The target is an acetyltransferase from the bacterial family Geodermatophilaceae. The site of interest spans several of its strands and an adjoining loop, where small hydrophobic residues sit among charged ones. The binder is a 126-residue nanobody, numbered sequentially along its chain instead of by an antibody scheme. Every structure and binding outcome here is a computational prediction, not a measurement.

Target sequence: MEITVVDVPERGRFEIRDGERVVGLASYHVHEGVMTLPHTEIDPTMGGRGLGTQLVATVLTAARERGLHVLPYCSFIRKYLVDHPEQLDLVADADRPTFGLAPAHS

Starting nanobody: QVQLVESGGGLVQAGGSLRLSCAVSGRTSSVGSMGWFRQAPGKEREFVAGILFRLELTYVADSAKGRFTISRDNAKNSVYLQMDSLKPEDTALYYCAAGEKDTLAGWLKEDFYLYWGQGTQVTVSS

Predicted complex (target, then binder):
């Protein structure tokens, strides 16, 4: 099993692969410093191996390294952010209520 | 209802090439995925290649990797299987299949696909 996460900008998505087989993906588009994340999918036969977590962690790391904020329309990424509140700074304070995410300090 | 008609099978020498075609008709707007399966005599039907339309993914089974390519022609509602470097063990009845789902979940399995063609025979002589 050779799990890799690959950015595929010509298709606007990250792919998580087992060898050459795509077993999950997270689509994105970037506009004016914002990465919109509308869809994430993992092959459920690969479940229990943390592939979804690995995919999302890589995507969010890439957004941070590129200086982007994220718009997590995908429920899988929102769940990840709830479980990893240290990453919530990737979502602009004003956008957090739209996605049901914990507010920044008030 | 979706109808599938395979064509392009035949007899070919080992090392040769064939191109299978699958014409799709009926409620074509409901089709989100297509696959090729094959069944050799006395064996279970097995996945060969598949294509997910909206996700724009293809996958070819390990036994055919590097030799077979699946492609789609949206304008003609057709899917093709290009088979190069054919071997005698590729001899089988090849089925085109169509599903309504466009998702990674189960797309390499027969039960993902709702509609099936009658099959086209490929025979590879040594």

The starting design reaches the target with two loops. In CDR2, L55 rests on target L25 and makes a backbone hydrogen bond to R13, L57 touches R13 and V22, and Y59 lies against R21. In CDR3, T103 and the backbone of L104 hydrogen-bond to target E41, while L104, A105 and L108 supply packing.

Each step changes the best design so far, called the reference, and is compared with it.

## Step 1: Y59D, L104Y, A105T

Binding with Y59D, L104Y and A105T is predicted to worsen sharply, and no reliable complex emerges. In the reference, Y59 lies against target R21, L104 nestles among V23, G24, E41 and D43, and A105 touches P44. Tyrosine may be too bulky at 104, and aspartate gives up the broad ring at 59, but the three effects cannot be separated. The starting design remains the reference.

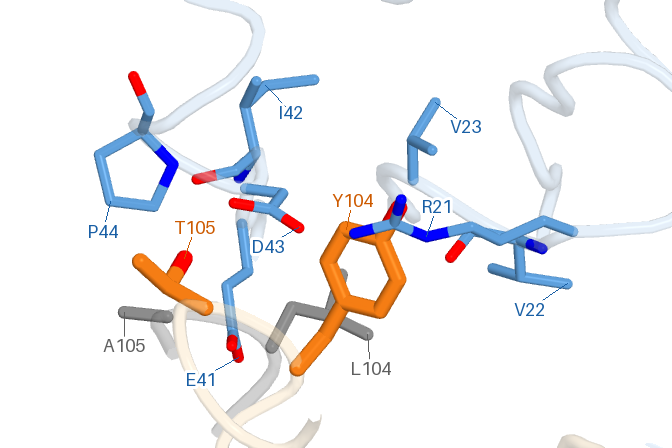
L104Y and A105T laid onto the reference pose near target V23, E41, D43 and P44, with old side chains gray, new ones orange and target residues blue. These views use one predicted model apiece and draw its polar contacts as dashes; the description keeps to bonds found in a majority of the models.

## Step 2: L104I, A105K, L114A

The L104I, A105K, L114A variant shows improved predicted binding. I104 keeps the leucine's contacts, including the backbone bond to target E41, and adds I42. K105 still touches P44 and now reaches E41, an acidic neighbor that plausibly suits a long, positive side chain. Position 114, also in CDR3, has no lasting target contact either way.

Elsewhere, binder E56 picks up target R11, while L57 loses R13. No single change can claim the gain, and all three enter the new reference.

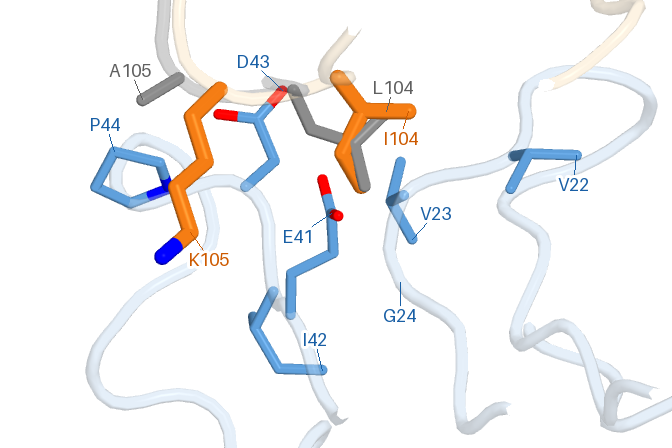
L104I and A105K beside target V23, G24, E41, I42, D43 and P44.

## Step 3: I104K, K105V, K109S

With I104K, K105V and K109S, the binder is expected to hold the target far less firmly, and its placement becomes uncertain. The changes put a charge where I104 meets target V23 and I42, and remove the lysine lying along E41. Either could be costly. Binder K109 has no consistent target contact to lose at this stage. None of the three is kept.

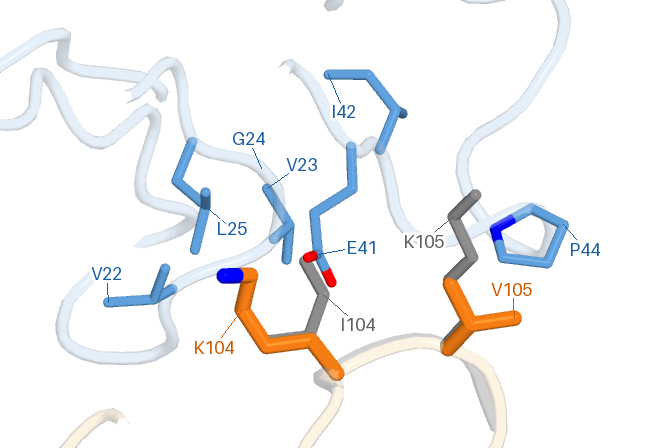
I104K and K105V laid onto the reference pose near target V23, E41, I42 and P44.

## Step 4: Y59L, I104V, L108R

Relative to the reference, Y59L, I104V and L108R make the predicted interaction much weaker, with no dependable binding mode. Binder Y59 and L108 both lean on target R21, so this variant alters both of those contacts, removing a ring and adding a positive charge. Valine also leaves less side chain to fill the space at 104. The reference stands.

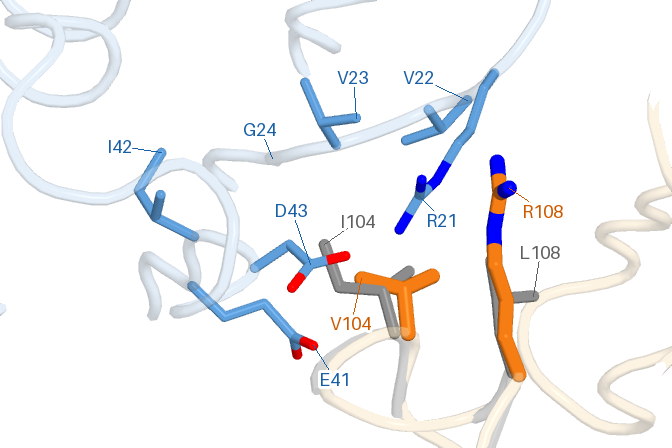
I104V and L108R laid onto the reference pose near target R21, V23, E41 and I42.

## Step 5: Y59P, T103V, K105D

Binding with Y59P, T103V and K105D worsens greatly in the prediction, which finds no convincing complex. Valine lacks the hydroxyl that threonine can offer target E41, and aspartate at 105 would bring a negative charge to that same glutamate. Proline replaces the ring against R21 and constrains the backbone. Any of these could contribute, and all are dropped.

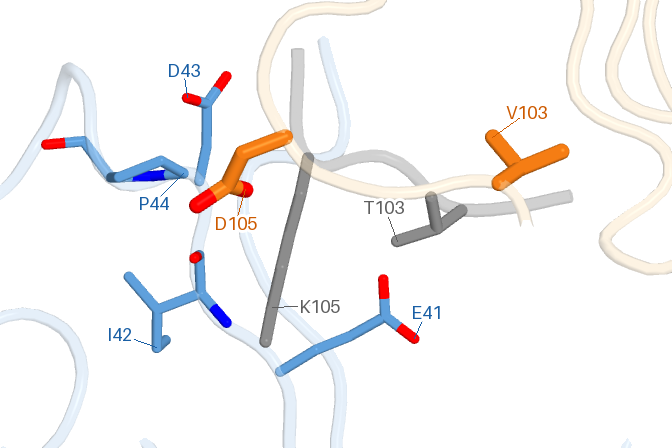
K105D and T103V laid onto the reference pose beside target E41, I42, D43 and P44.

## Step 6: I104F

The I104F variant shows greatly reduced predicted binding, with no trustworthy placement on the target. Isoleucine sits among target V23, G24, E41, I42 and D43, its backbone bonded to E41. Phenylalanine is hydrophobic too, so shape is the likely problem: a large, rigid ring may not fit while the backbone stays close enough to bond. I104 stays.

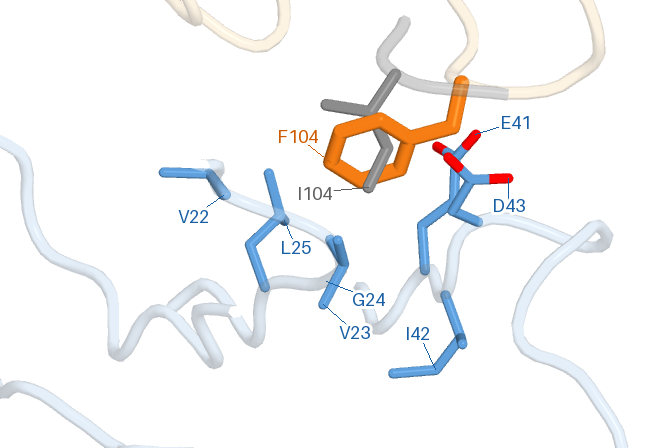
I104F among target V23, G24, E41, I42 and D43.

## Step 7: L57G

With L57G, the binder is predicted to grip the target much less firmly, and no clear binding mode survives. Glycine removes the side chain covering target V22 and makes the CDR2 backbone more flexible. Lost hydrophobic contact, a looser loop or both could explain the drop. The change is discarded.

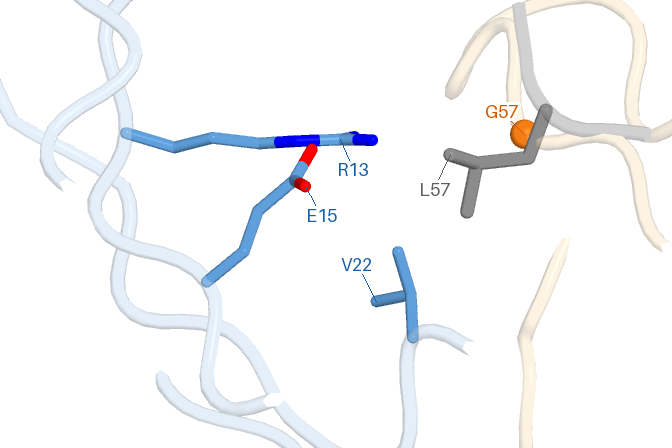
L57G near target R13, E15 and V22.

## Step 8: L57V

Relative to the reference, L57V makes the modelled interaction neither stronger nor weaker. Valine touches target V22 just as leucine does. Taken with the glycine result, this suggests that the position needs a hydrophobic side chain, though a short one suffices. The reference keeps L57.

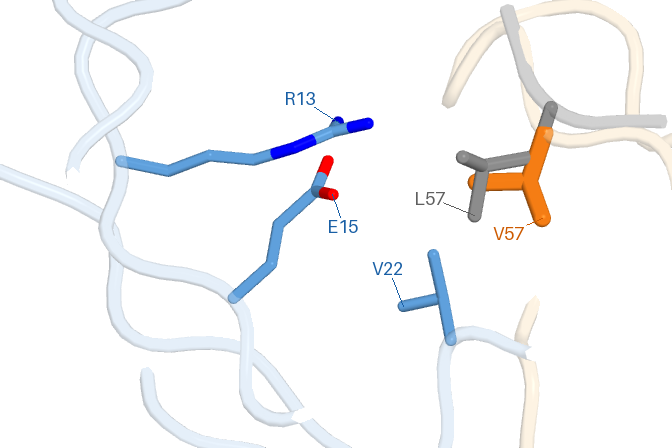
L57V near target R13, E15 and V22.

## Step 9: L55Y, Y59F, T103V

Binding with L55Y, Y59F and T103V is computed to worsen severely, leaving the binder without a well-defined position. Tyrosine adds bulk where L55 meets target L25 and bonds through its backbone to R13. Phenylalanine keeps the ring at 59 but loses the hydroxyl, and T103V again removes a hydrogen-bonding partner for target E41. That change has now appeared in two much weaker variants, but never alone. Nothing is carried forward.

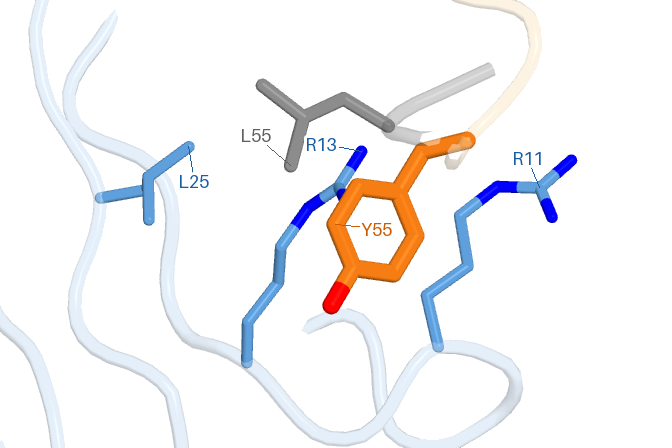
L55Y laid onto the reference pose near target R11, R13 and L25.

## Step 10: L108R

The L108R variant shows far weaker predicted binding and yields no reliable complex. Leucine rests against target R21, whose long side chain offers a hydrocarbon surface as well as a charged tip. A second arginine would probably repel that tip and disturb the packing. This change alone could account for the loss in step 4, so that step says little about Y59L or I104V. L108 is retained.

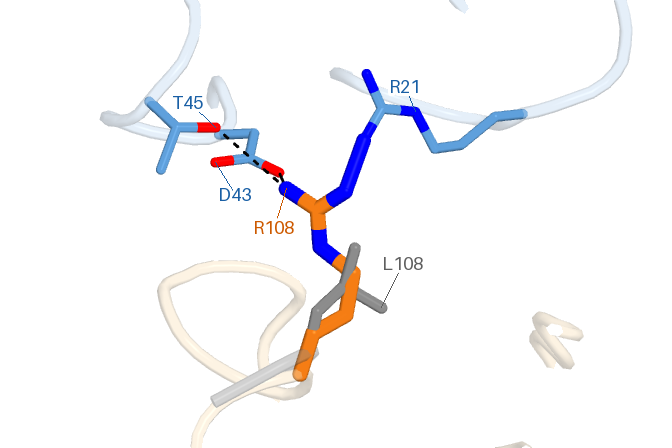
L108R near target R21, D43 and T45.

## Step 11: Y59R

With Y59R, the binder is expected to hold the target less firmly. The complex still forms in the model, and R59 touches target R21 as the tyrosine does, but two positive charges now sit close together. Repulsion is the likely cost, perhaps along with the loss of the aromatic face. As at 108, arginine looks like a poor neighbor for R21, and Y59 stays.

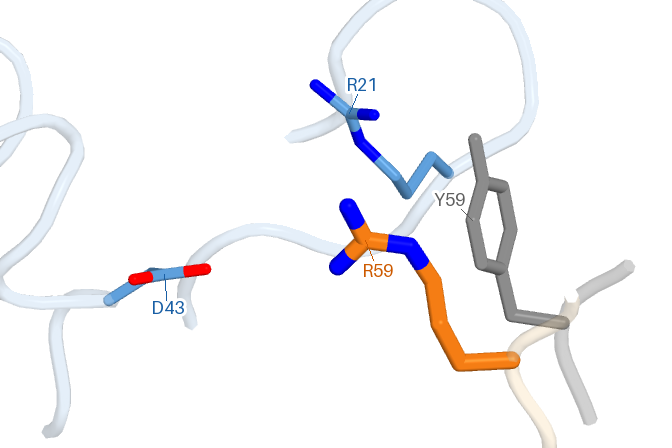
Y59R near target R21 and D43.

## Step 12: G106M

Relative to the reference, G106M makes the predicted interaction stronger. The glycine in CDR3 makes no lasting contact with the target. Methionine lies against target P44 and T45, and its backbone forms a hydrogen bond to D43. The flexible, nonpolar side chain seems well suited to this loop surface, and replacing glycine may also steady the backbone for the new bond. M106 joins the reference.

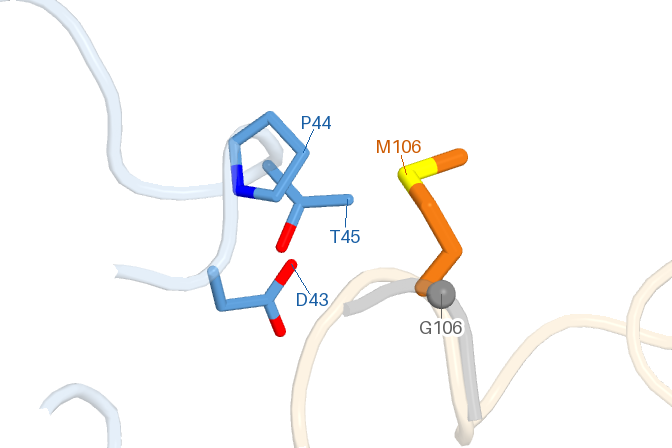
G106M beside target D43, P44 and T45.

## Step 13: Y59Q, K105R, M106L

Binding with Y59Q, K105R and M106L is predicted to worsen markedly, with no credible placement. Two of the changes look mild, since arginine keeps the charge by target E41 and leucine keeps a hydrophobic group by P44 and T45. Both alter shape, however, and glutamine removes the ring against R21. Which matters most is unresolved, and the reference is unchanged.

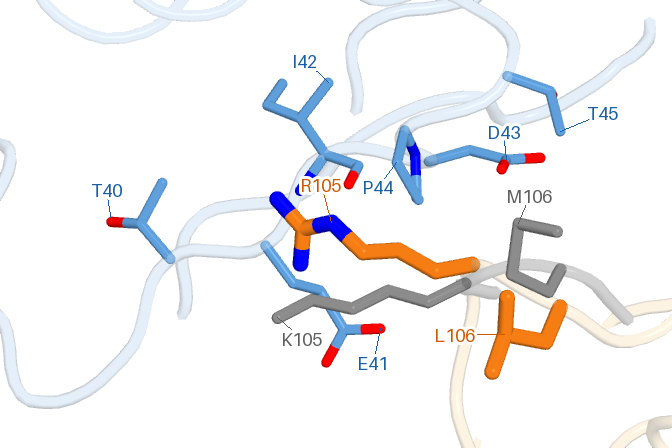
K105R and M106L laid onto the reference pose near target E41, D43, P44 and T45.

## Step 14: K101R

The K101R variant shows essentially unchanged predicted binding. Although position 101 is in CDR3, neither side chain consistently touches the target, and the swap preserves the positive charge. The reference keeps its lysine.

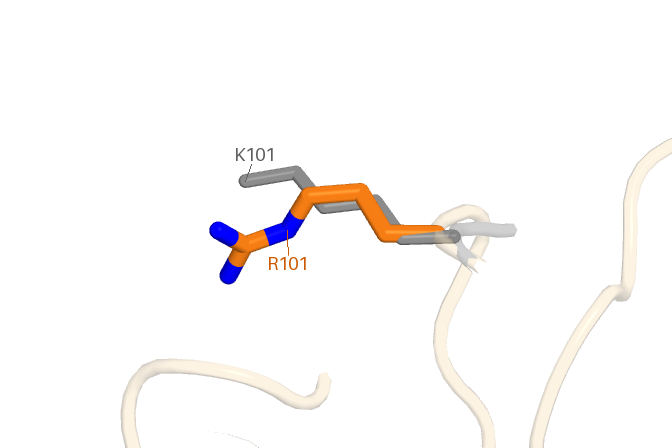
K101R, with no target residue close enough to be drawn.

## Step 15: L57I

With L57I, the binder is predicted to hold the target more firmly. Isoleucine keeps the contact with target V22 and recovers the one with R13 that leucine lost in step 2. Over in CDR3, K105 gains a contact with target I42.

Isoleucine is the same size as leucine but branches nearer the backbone. Valine shares that branching and brought no gain, so the benefit probably needs both the branch and the extra carbon. I57 enters the reference.

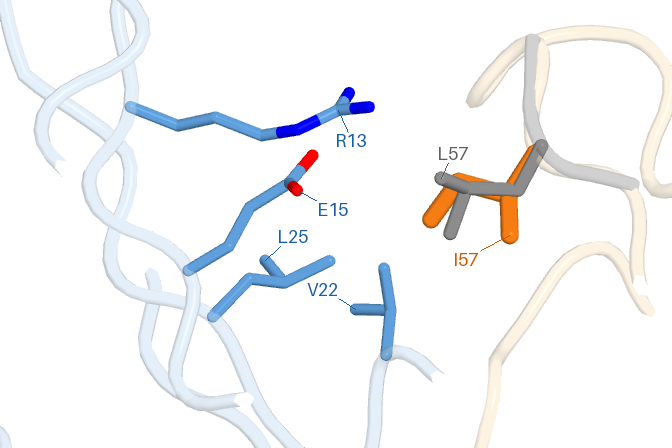
L57I near target R13, E15, V22 and L25.

## Step 16: G32N

Relative to the reference, G32N leaves the modelled interaction about as strong as before. This CDR1 position has no persistent target contact as glycine or asparagine. Unlike at 106, adding a side chain creates no new interface, and the change is not adopted.

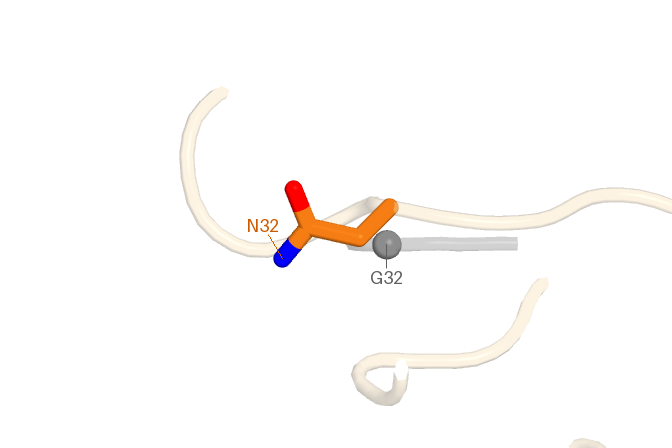
G32N, with no target residue near enough to appear.

## Step 17: R54K

Binding with R54K holds roughly steady in the prediction. Position 54 directly precedes the contacting stretch of CDR2, but neither arginine nor lysine regularly reaches the target, and the charge is the same. R54 remains.

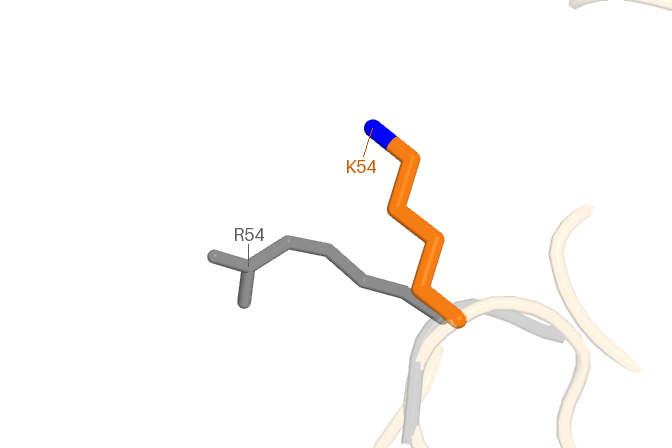
R54K, with no target residue within drawing range.

## Step 18: I104N

The I104N variant shows much weaker predicted binding, and no dependable complex is found. In the current reference, I104 contacts target V23, E41, I42 and D43, with its backbone bond to E41 intact. Asparagine is of broadly similar size but polar, so it probably makes a poor partner for V23 and I42. Together with I104F, this suggests that the position needs both a nonpolar surface and a compact fit. The isoleucine is kept.

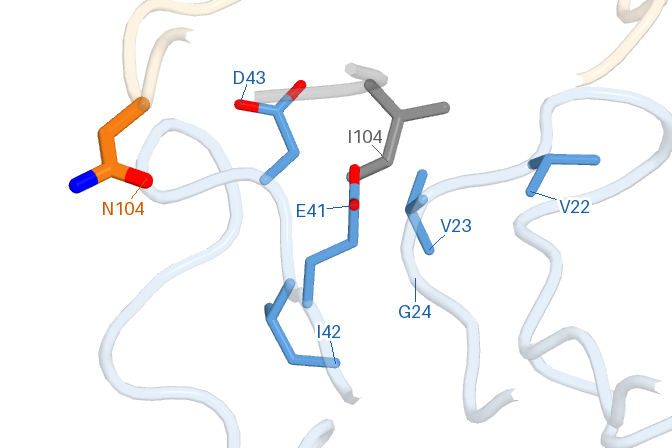
I104N laid onto the reference pose among target V23, E41, I42 and D43.

## The final design

The best design overall is the reference from step 15. It carries L57I, L104I, A105K, G106M and L114A, and is predicted to bind far better than the starting nanobody, with a confidently modelled interface.

Final nanobody: QVQLVESGGGLVQAGGSLRLSCAVSGRTSSVGSMGWFRQAPGKEREFVAGILFRLEITYVADSAKGRFTISRDNAKNSVYLQMDSLKPEDTALYYCAAGEKDTIKMWLKEDFYAYWGQGTQVTVSS

Some unchanged residues also contribute in this model. Binder E56 forms a salt bridge with target R11, framework K65 forms another with E20, and K109 touches T45.

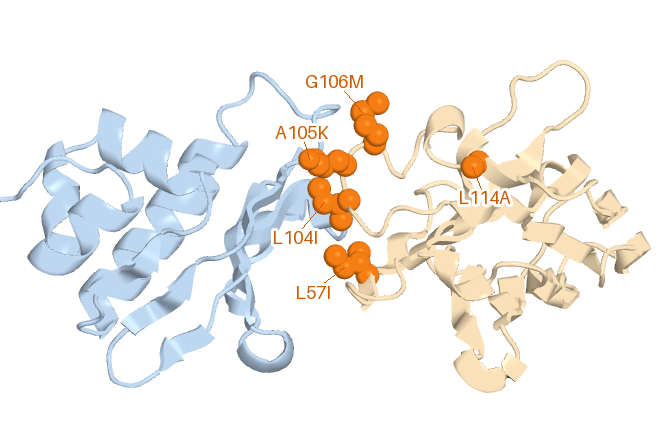
The final complex, with the target pale blue, the binder pale orange and side chains that differ from the start shown as orange spheres.

## What this target wants

The predictions favor a CDR3 that follows target residues 41 to 45, joining hydrogen bonds to close packing. Position 104 is best served by a medium-sized aliphatic side chain, isoleucine or leucine, and methionine at 106 extends the contact over target P44 and T45. Threonine at 103 and lysine at 105 complement target E41, though neither was tested alone.

In CDR2, the models prefer isoleucine at 57, spanning target R13 and V22, with L55 against L25 and acidic E56 facing R11. Around target R21 they favor uncharged packing partners, Y59 and L108.

The changes predicted to cost the most are phenylalanine or asparagine at 104, glycine at 57 and arginine at 108, with a smaller penalty for arginine at 59. The swaps tried at 32, 54 and 101, which make no lasting target contact, leave predicted binding about where it was.